# Fitting a nanobody to 4-hydroxybenzoyl-CoA thioesterase

How do you grip a surface where positive charges, negative charges and greasy side chains sit side by side? This site on 4-hydroxybenzoyl-CoA thioesterase spans a helix, a strand with its adjoining loop, and both ends of the chain. Any polar group that a binder buries here gives up water and needs a partner in return.

Target sequence: MPFETSQPLRFGDCDLTGIAYHPAYFSMLVEVNRAMFASFGVSWEEMMLERNLGMPVLKMDIGFEKPARFGDVLDFSMHVRRIGNSSLDLETFARVKGEVIWSVRQRIVLTSTEDHRSRPWPDDVRAGLETYMDPPA

Starting nanobody (VHH): EVKLVESGGGLVQPGGSLRLSCAASGFTGKAVRMGWYRQTPGKQRDLVADILSNGIIRYGDSVKGRFTISRDNTKNTVYLQMNSLKPEDTAVYYCARFYRDDYETKFYWGQGTQVTVSS

Folding the sequences together gives this model.
Amino acid sequence: MPFETSQPLRFGDCDLTGIAYHPAYFSMLVEVNRAMFASFGVSWEEMMLERNLGMPVLKMDIGFEKPARFGDVLDFSMHVRRIGNSSLDLETFARVKGEVIWSVRQRIVLTSTEDHRSRPWPDDVRAGLETYMDPPA
Amino acid sequence: EVKLVESGGGLVQPGGSLRLSCAASGFTGKAVRMGWYRQTPGKQRDLVADILSNGIIRYGDSVKGRFTISRDNTKNTVYLQMNSLKPEDTAVYYCARFYRDDYETKFYWGQGTQVTVSS
Repeated sequence: MPFETSQPLRFGDCDLTGIAYHPAYFSMLVEVNRAMFASFGVSWEEMMLERNLGMPVLKMDIGFEKPARFGDVLDFSMHVRRIGNSSLDLETFARVKGEVIWSVRQRIVLTSTEDHRSRPWPDDVRAGLETYMDPPA
Repeated sequence: EVKLVESGGGLVQPGGSLRLSCAASGFTGKAVRMGWYRQTPGKQRDLVADILSNGIIRYGDSVKGRFTISRDNTKNTVYLQMNSLKPEDTAVYYCARFYRDDYETKFYWGQGTQVTVSS
């Protein structure tokens, strides 16, 4: 089952015609990522400040299917597709009233903030990610 | 060699019952989830039910209250009891096992078993 959350599109996220700017999707995506980790008890603050671990995104593949408009509520579904030793593949859909309007595939690598090298997922974090893992079709 | 073997599919009338079984062999001891998915032709596989390693059970909305998932760890087997079957439950049912192998979380599909609900 995916992680699900909703975010309203804000006035400041839109151009003069009321259409979401492209960067607004990335800002919302950062919050969806943070919220997924928080949903299984993993704080990004604790990861960075106490464990010295960061989660840089190495790759994104983005689909802009339809515009989002001021006043829309974006319903996000985030799927864990693959959990490697230090890597994570995510696929996320944003829907307005059930219709997909935006999508992204992300590859994330857990990395030490001290030496910038990859690190294996801690067992507690991996267990949380496994709750949202969907098999490929 | 890892293997999942489904059994118990078949033809049944609406309102009938079936019990699916999925026996696992050759896997290491780090199973993290086991469950059932189903697929109709031309569509993606949908979650029917799963059991997480911590014992939490999840059901798809369309089967909640009608289907019951269970497991027998001594036989390394997961079961799906399907009651009050409807024509829309007609599908190929796949057993899925999520497991840790070395340093990666992997999955494995069974071969599938056909369930047909028709008069």

Numbering runs sequentially along each chain and follows no antibody scheme. All structures and binding outcomes here are computed rather than measured. Each step makes one mutation in the template, meaning the best design so far.

## Step 1: K30S

Binder K30, in CDR1, has no lasting contact with the target. With serine there, engagement likely fades. The variant has no reliably modelled binding position, so contacts don't explain the loss. K30 stays.

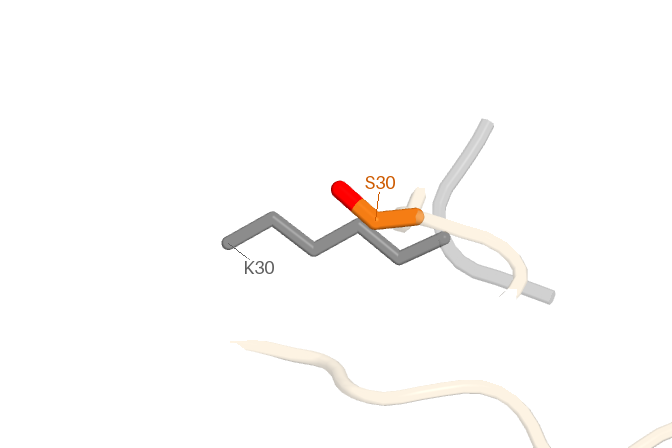
K30S, with no target residue near enough to draw; close-ups show the old side chain in gray, the new one in orange and target residues in blue. Here and below, any dashes link polar atoms that lie close in one sampled model; the text counts only contacts that most of the models share.

## Step 2: R33S

Binder R33, in CDR1, hydrogen-bonds to the backbone of target E130 and M133. Predicted binding deteriorates sharply with R33S, and no dependable complex emerges. Serine is probably too short to reach those backbone groups. The template keeps R33.

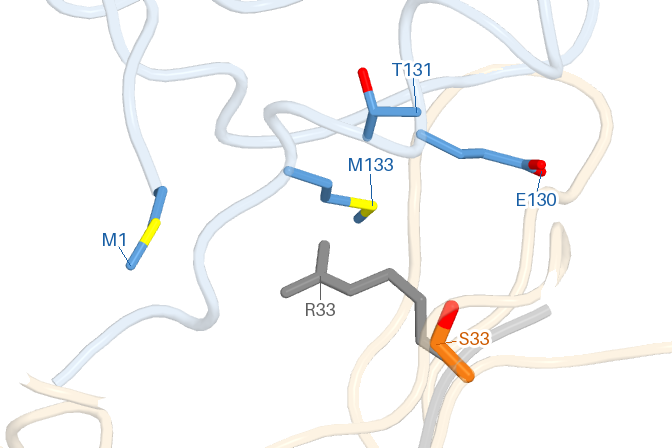
R33S overlaid on the template's pose, with target M1, E130, T131 and M133.

## Step 3: D101E

Binder D101, in CDR3, makes no persistent target contact. Introduced here, glutamate is a predicted improvement for binding. It carries the same charge on a longer side chain but also finds no steady partner, leaving the gain unexplained. D101E joins the template.

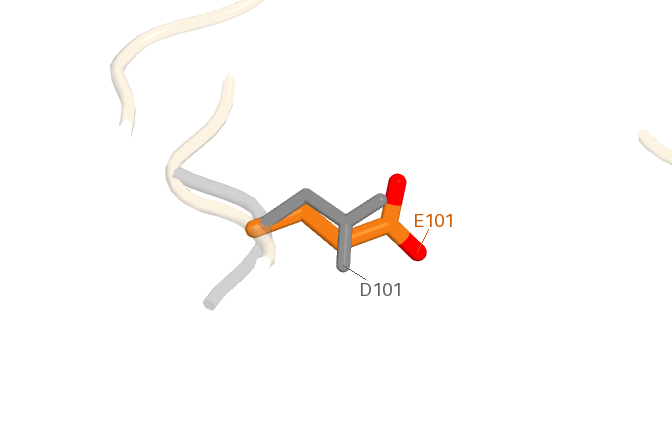
D101E, with no target residue close enough to show.

## Step 4: E104Y

Binder E104, in CDR3, forms a salt bridge with target R82 and rests against target G84. With tyrosine, computed binding goes down steeply, and the variant cannot be placed with confidence. Losing the charge pair and fitting in a bulky ring could both contribute. E104 stays.

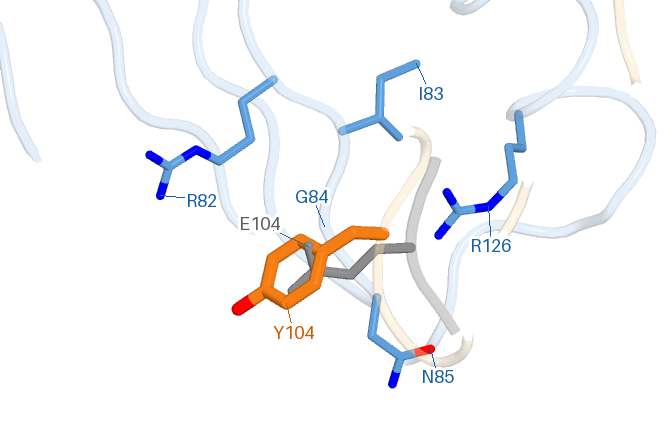
E104Y beside target R82, I83, G84, N85 and R126.

## Step 5: R100N

Binder R100, in CDR3, makes salt bridges with target D123 and E130 while lying against the like-charged target R126. When R100N enters the template, predicted binding is greatly weakened. No convincing arrangement is found. A short, neutral asparagine cannot pair with the helix's acids as arginine does, which apparently outweighs any relief from repulsion. R100 stays.

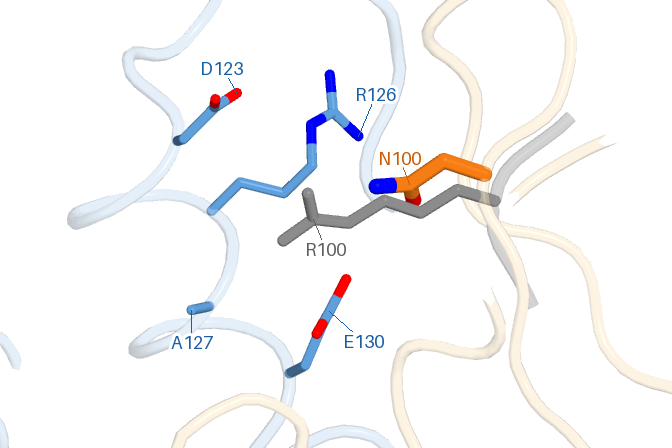
R100N with target D123, R126, A127 and E130.

## Step 6: R58Y

Binder R58, in CDR2, touches target M1 and T131 and hydrogen-bonds to the T131 backbone. The computed verdict on R58Y is neutral for binding. Tyrosine keeps only the M1 contact, while binder L47 leaves target M1 and binder L52 leaves target T131. Perhaps the ring's packing against methionine offsets those losses. The template is unchanged.

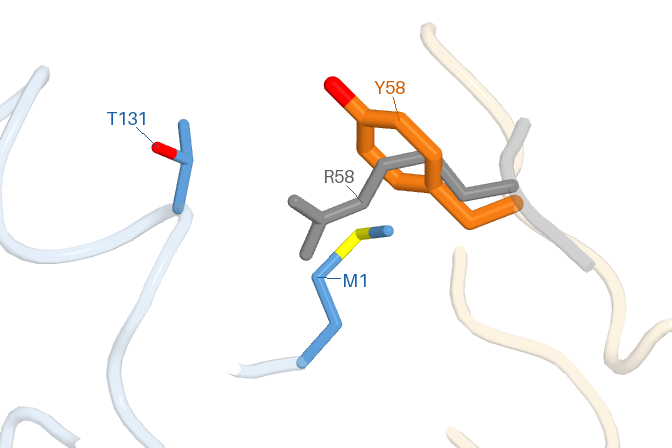
R58Y with target M1 and T131.

## Step 7: Y103T

Binder Y103, in CDR3, leans on target N85, and its backbone hydrogen-bonds to the N85 backbone and to target R126. The Y103T variant's engagement likely remains steady. Threonine preserves these interactions, though binder L52 loses touch with target T131. The main chain seems to do most of the work here. Y103 stays.

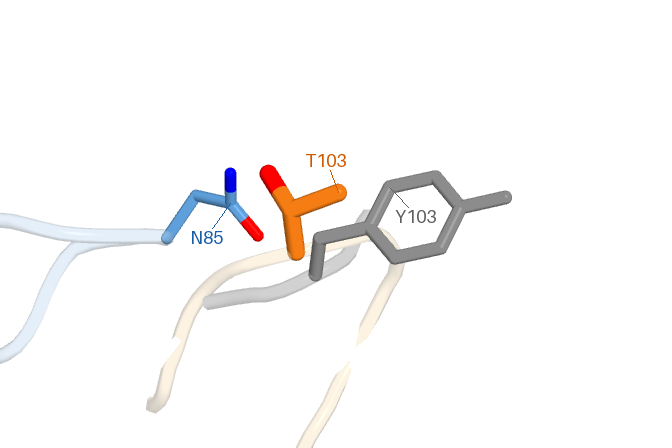
Y103T next to target N85.

## Step 8: E104D

This mutation shortens binder E104, which pairs with target R82 and contacts target G84, by one methylene. Predicted binding deteriorates badly versus the template. Aspartate retains the salt bridge but loses the G84 contact. Read alongside E104Y, this suggests that charge alone is insufficient and that glutamate's reach matters too. E104 is retained.

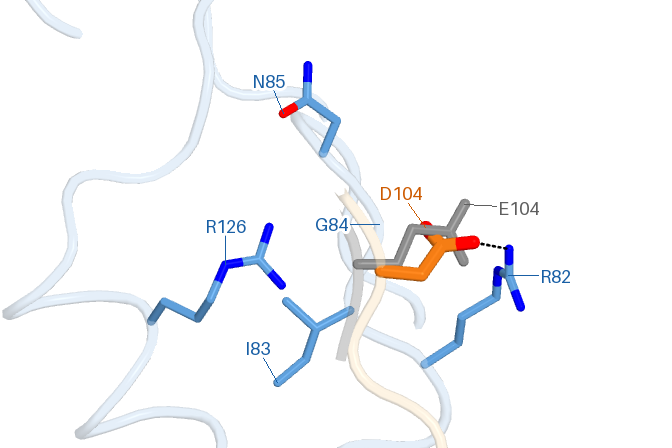
E104D among target R82, I83, G84, N85 and R126.

## Step 9: I57T

Binder I57, in CDR2, has no stable contact with the target. In this binder, I57T is a modelled improvement for binding. Threonine makes no stable contact either. Binder L52 loses its packing with target T131, and binder Y103 its backbone hydrogen bond to target N85, so the contacts don't account for the gain. I57T is carried forward with D101E.

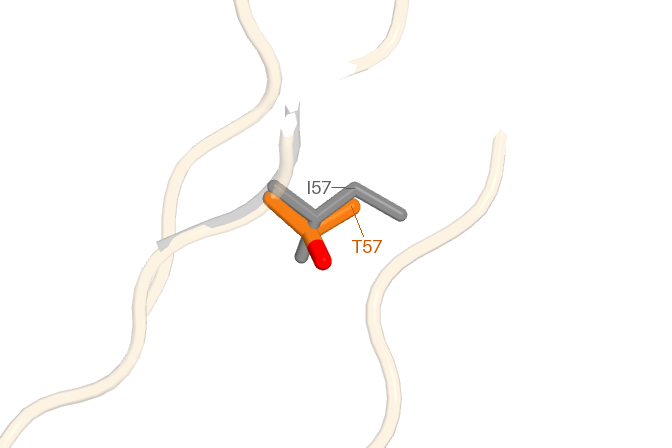
I57T, with no target residue within drawing range.

## Step 10: V32L

Binder V32, in CDR1, sits against target E130. With leucine, expected binding goes down a long way. L32 has no consistent target contact, and binder F98 shifts from target P135 to E130. Binder R45 and E104 also lose their packing with target A137 and G84, respectively. The larger side chain plausibly fits poorly and disturbs its surroundings. V32 stays.

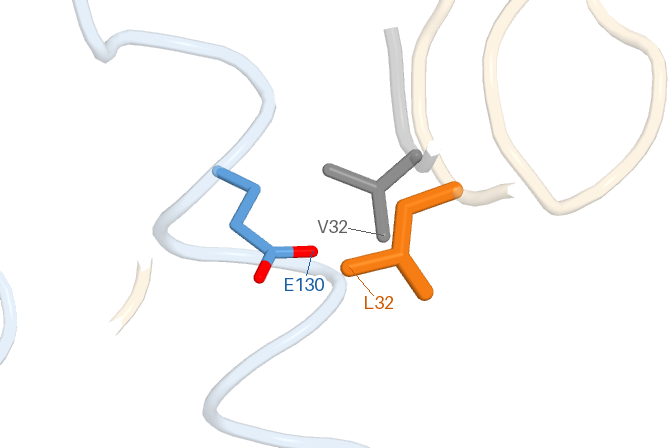
V32L beside target E130.

## Step 11: R58Q

Binder R58 still contacts target M1 and T131, with a hydrogen bond to the latter's backbone. When glutamine replaces it, predicted binding is weakened. Q58 only grazes M1, although binder Y103 regains its backbone bond to target N85. Glutamine seems to offer neither arginine's reach nor tyrosine's packing surface. R58 stays.

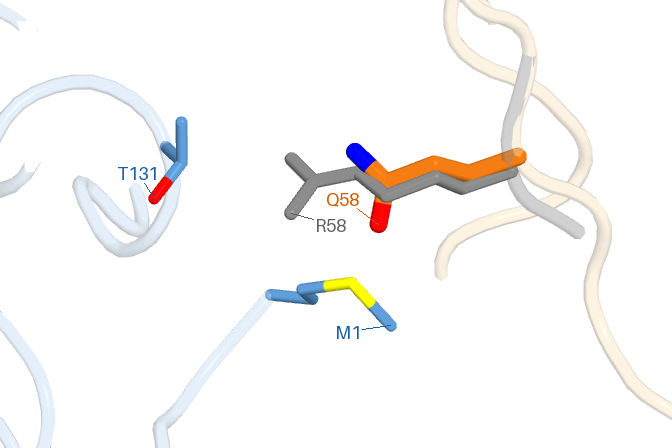
R58Q with target M1 and T131.

## Step 12: R33N

Asparagine replaces binder R33, the hydrogen-bond donor to the backbone of target E130 and M133. The predicted verdict is strongly destabilizing for binding. As with serine, no trustworthy bound structure results. An amide can donate hydrogen bonds, so the missing ingredient is probably arginine's length, its charge or both. R33 remains.

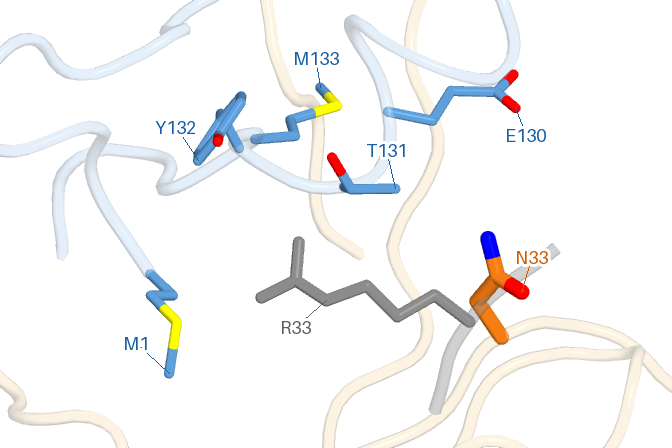
R33N overlaid on the template's pose, with target M1, E130, T131, Y132 and M133.

## Step 13: Y103D

Binder Y103 now touches target N85 and bonds to target R126 through its own backbone. With aspartate there, engagement likely holds steady. Both interactions survive, again suggesting that the ring is dispensable, and the added charge brings no evident benefit. The template keeps Y103.

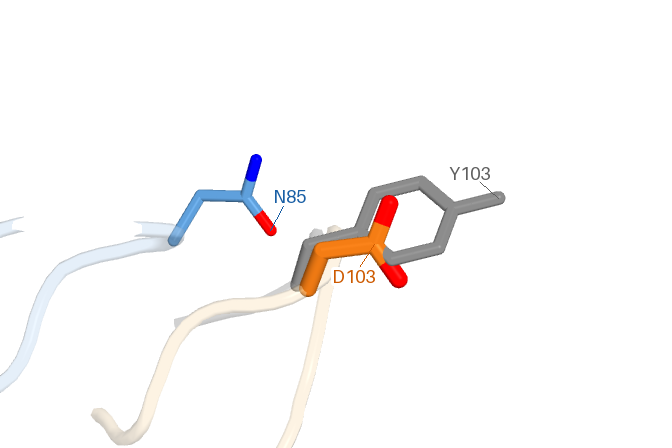
Y103D next to target N85.

## Step 14: A31F

Binder A31, in CDR1, has no regular contact with the target. With A31F, predicted binding improves over the template. The new ring has no regular target contact either, but binder F107 gains packing against target M133, while binder R58 lets go of target M1. An indirect effect on loop shape is possible, though unproven. A31F is carried forward.

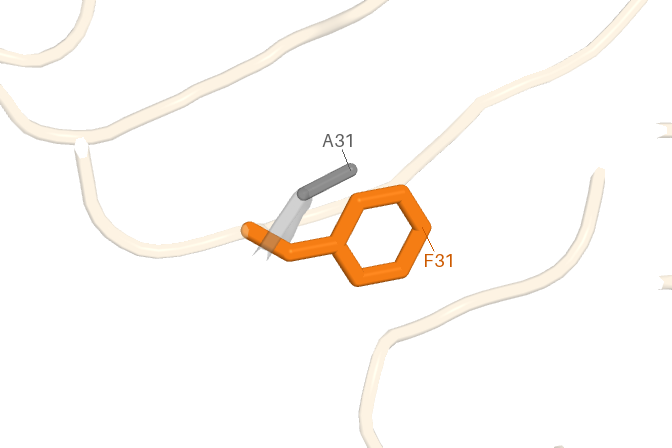
A31F, with no target residue near enough to appear.

## Step 15: Y103D

Y103D is now made in the template containing F31, where binder Y103 still meets target N85 and makes its backbone bond to target R126. It is a neutral change for predicted binding. Aspartate preserves the same interactions, as you might expect if this position relies on its backbone. Y103 stays.

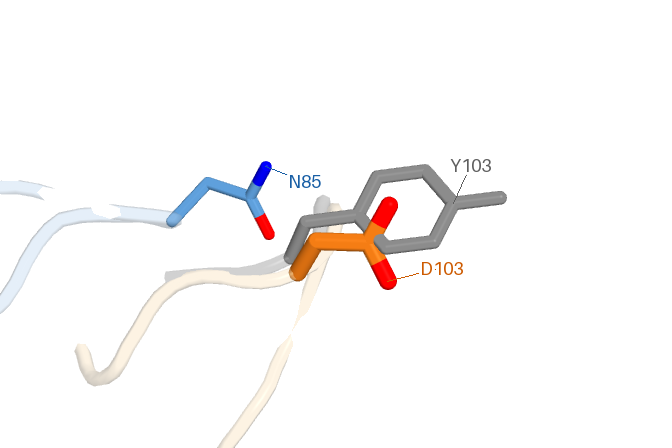
Y103D with target N85 alongside.

## Step 16: T105V

Binder T105, in CDR3, nestles against target I83, E130 and M133. It hydrogen-bonds to target R126 and E130, and its backbone pairs with that of I83. With valine, computed binding goes down sharply.

V105 still touches E130 and M133, but the hydrogen bonds and the I83 contact disappear. Binder R100 loses its salt bridge to target D123, and binder R45 and E104 lose packing with target A137 and G84. New contacts from binder R33, Y37 and R58, to target T131, P135 and M1 respectively, don't compensate. Valine has nearly threonine's shape, with a methyl in place of the hydroxyl, so that hydroxyl probably anchors the loop. T105 stays.

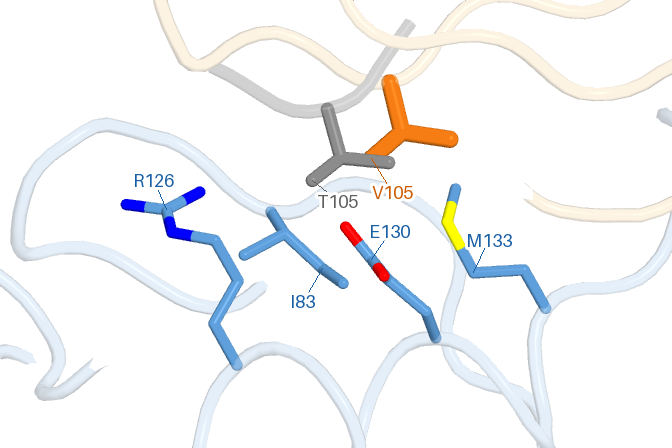
T105V among target I83, R126, E130 and M133.

## What this target wants from a binder

The best design combines A31F, I57T and D101E. Its predicted binding is far better than the starting design's, and its interface is modelled with confidence.

Final sequence: EVKLVESGGGLVQPGGSLRLSCAASGFTGKFVRMGWYRQTPGKQRDLVADILSNGITRYGDSVKGRFTISRDNTKNTVYLQMNSLKPEDTAVYYCARFYREDYETKFYWGQGTQVTVSS

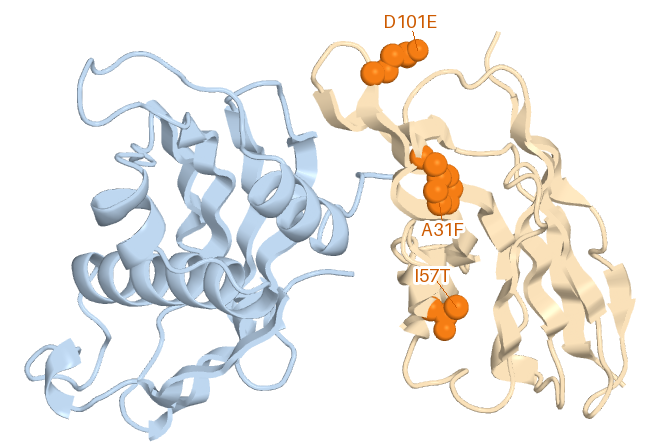
The final complex, with the target pale blue, the binder pale orange and side chains that differ from the start as orange spheres.

The predictions favor polar side chains with the reach to meet specific partners. In the binder's CDR3, that means arginine at 100 for target D123 and E130, glutamate at 104 for target R82 and G84, and threonine at 105 for target R126 and E130. In CDR1, they favor arginine at 33 for the target backbone at the helix end, and a compact valine at 32.

Binder F98, F107 and W109 cover the nonpolar patch formed by target M133 and P135, though no step tests them. Binder position 58 accepts arginine or tyrosine better than glutamine, and 103 tolerates tyrosine, threonine or aspartate. F31, T57 and E101 are favored despite lacking steady target contacts, so positions outside the contact surface deserve attention too.

On these predictions, avoid shortening binder residues 33, 100 or 104, putting tyrosine at 104 or serine at 30, enlarging 32, or removing the hydroxyl at 105. Even swaps that look conservative, such as E104D, V32L and T105V, carry large predicted costs at this site.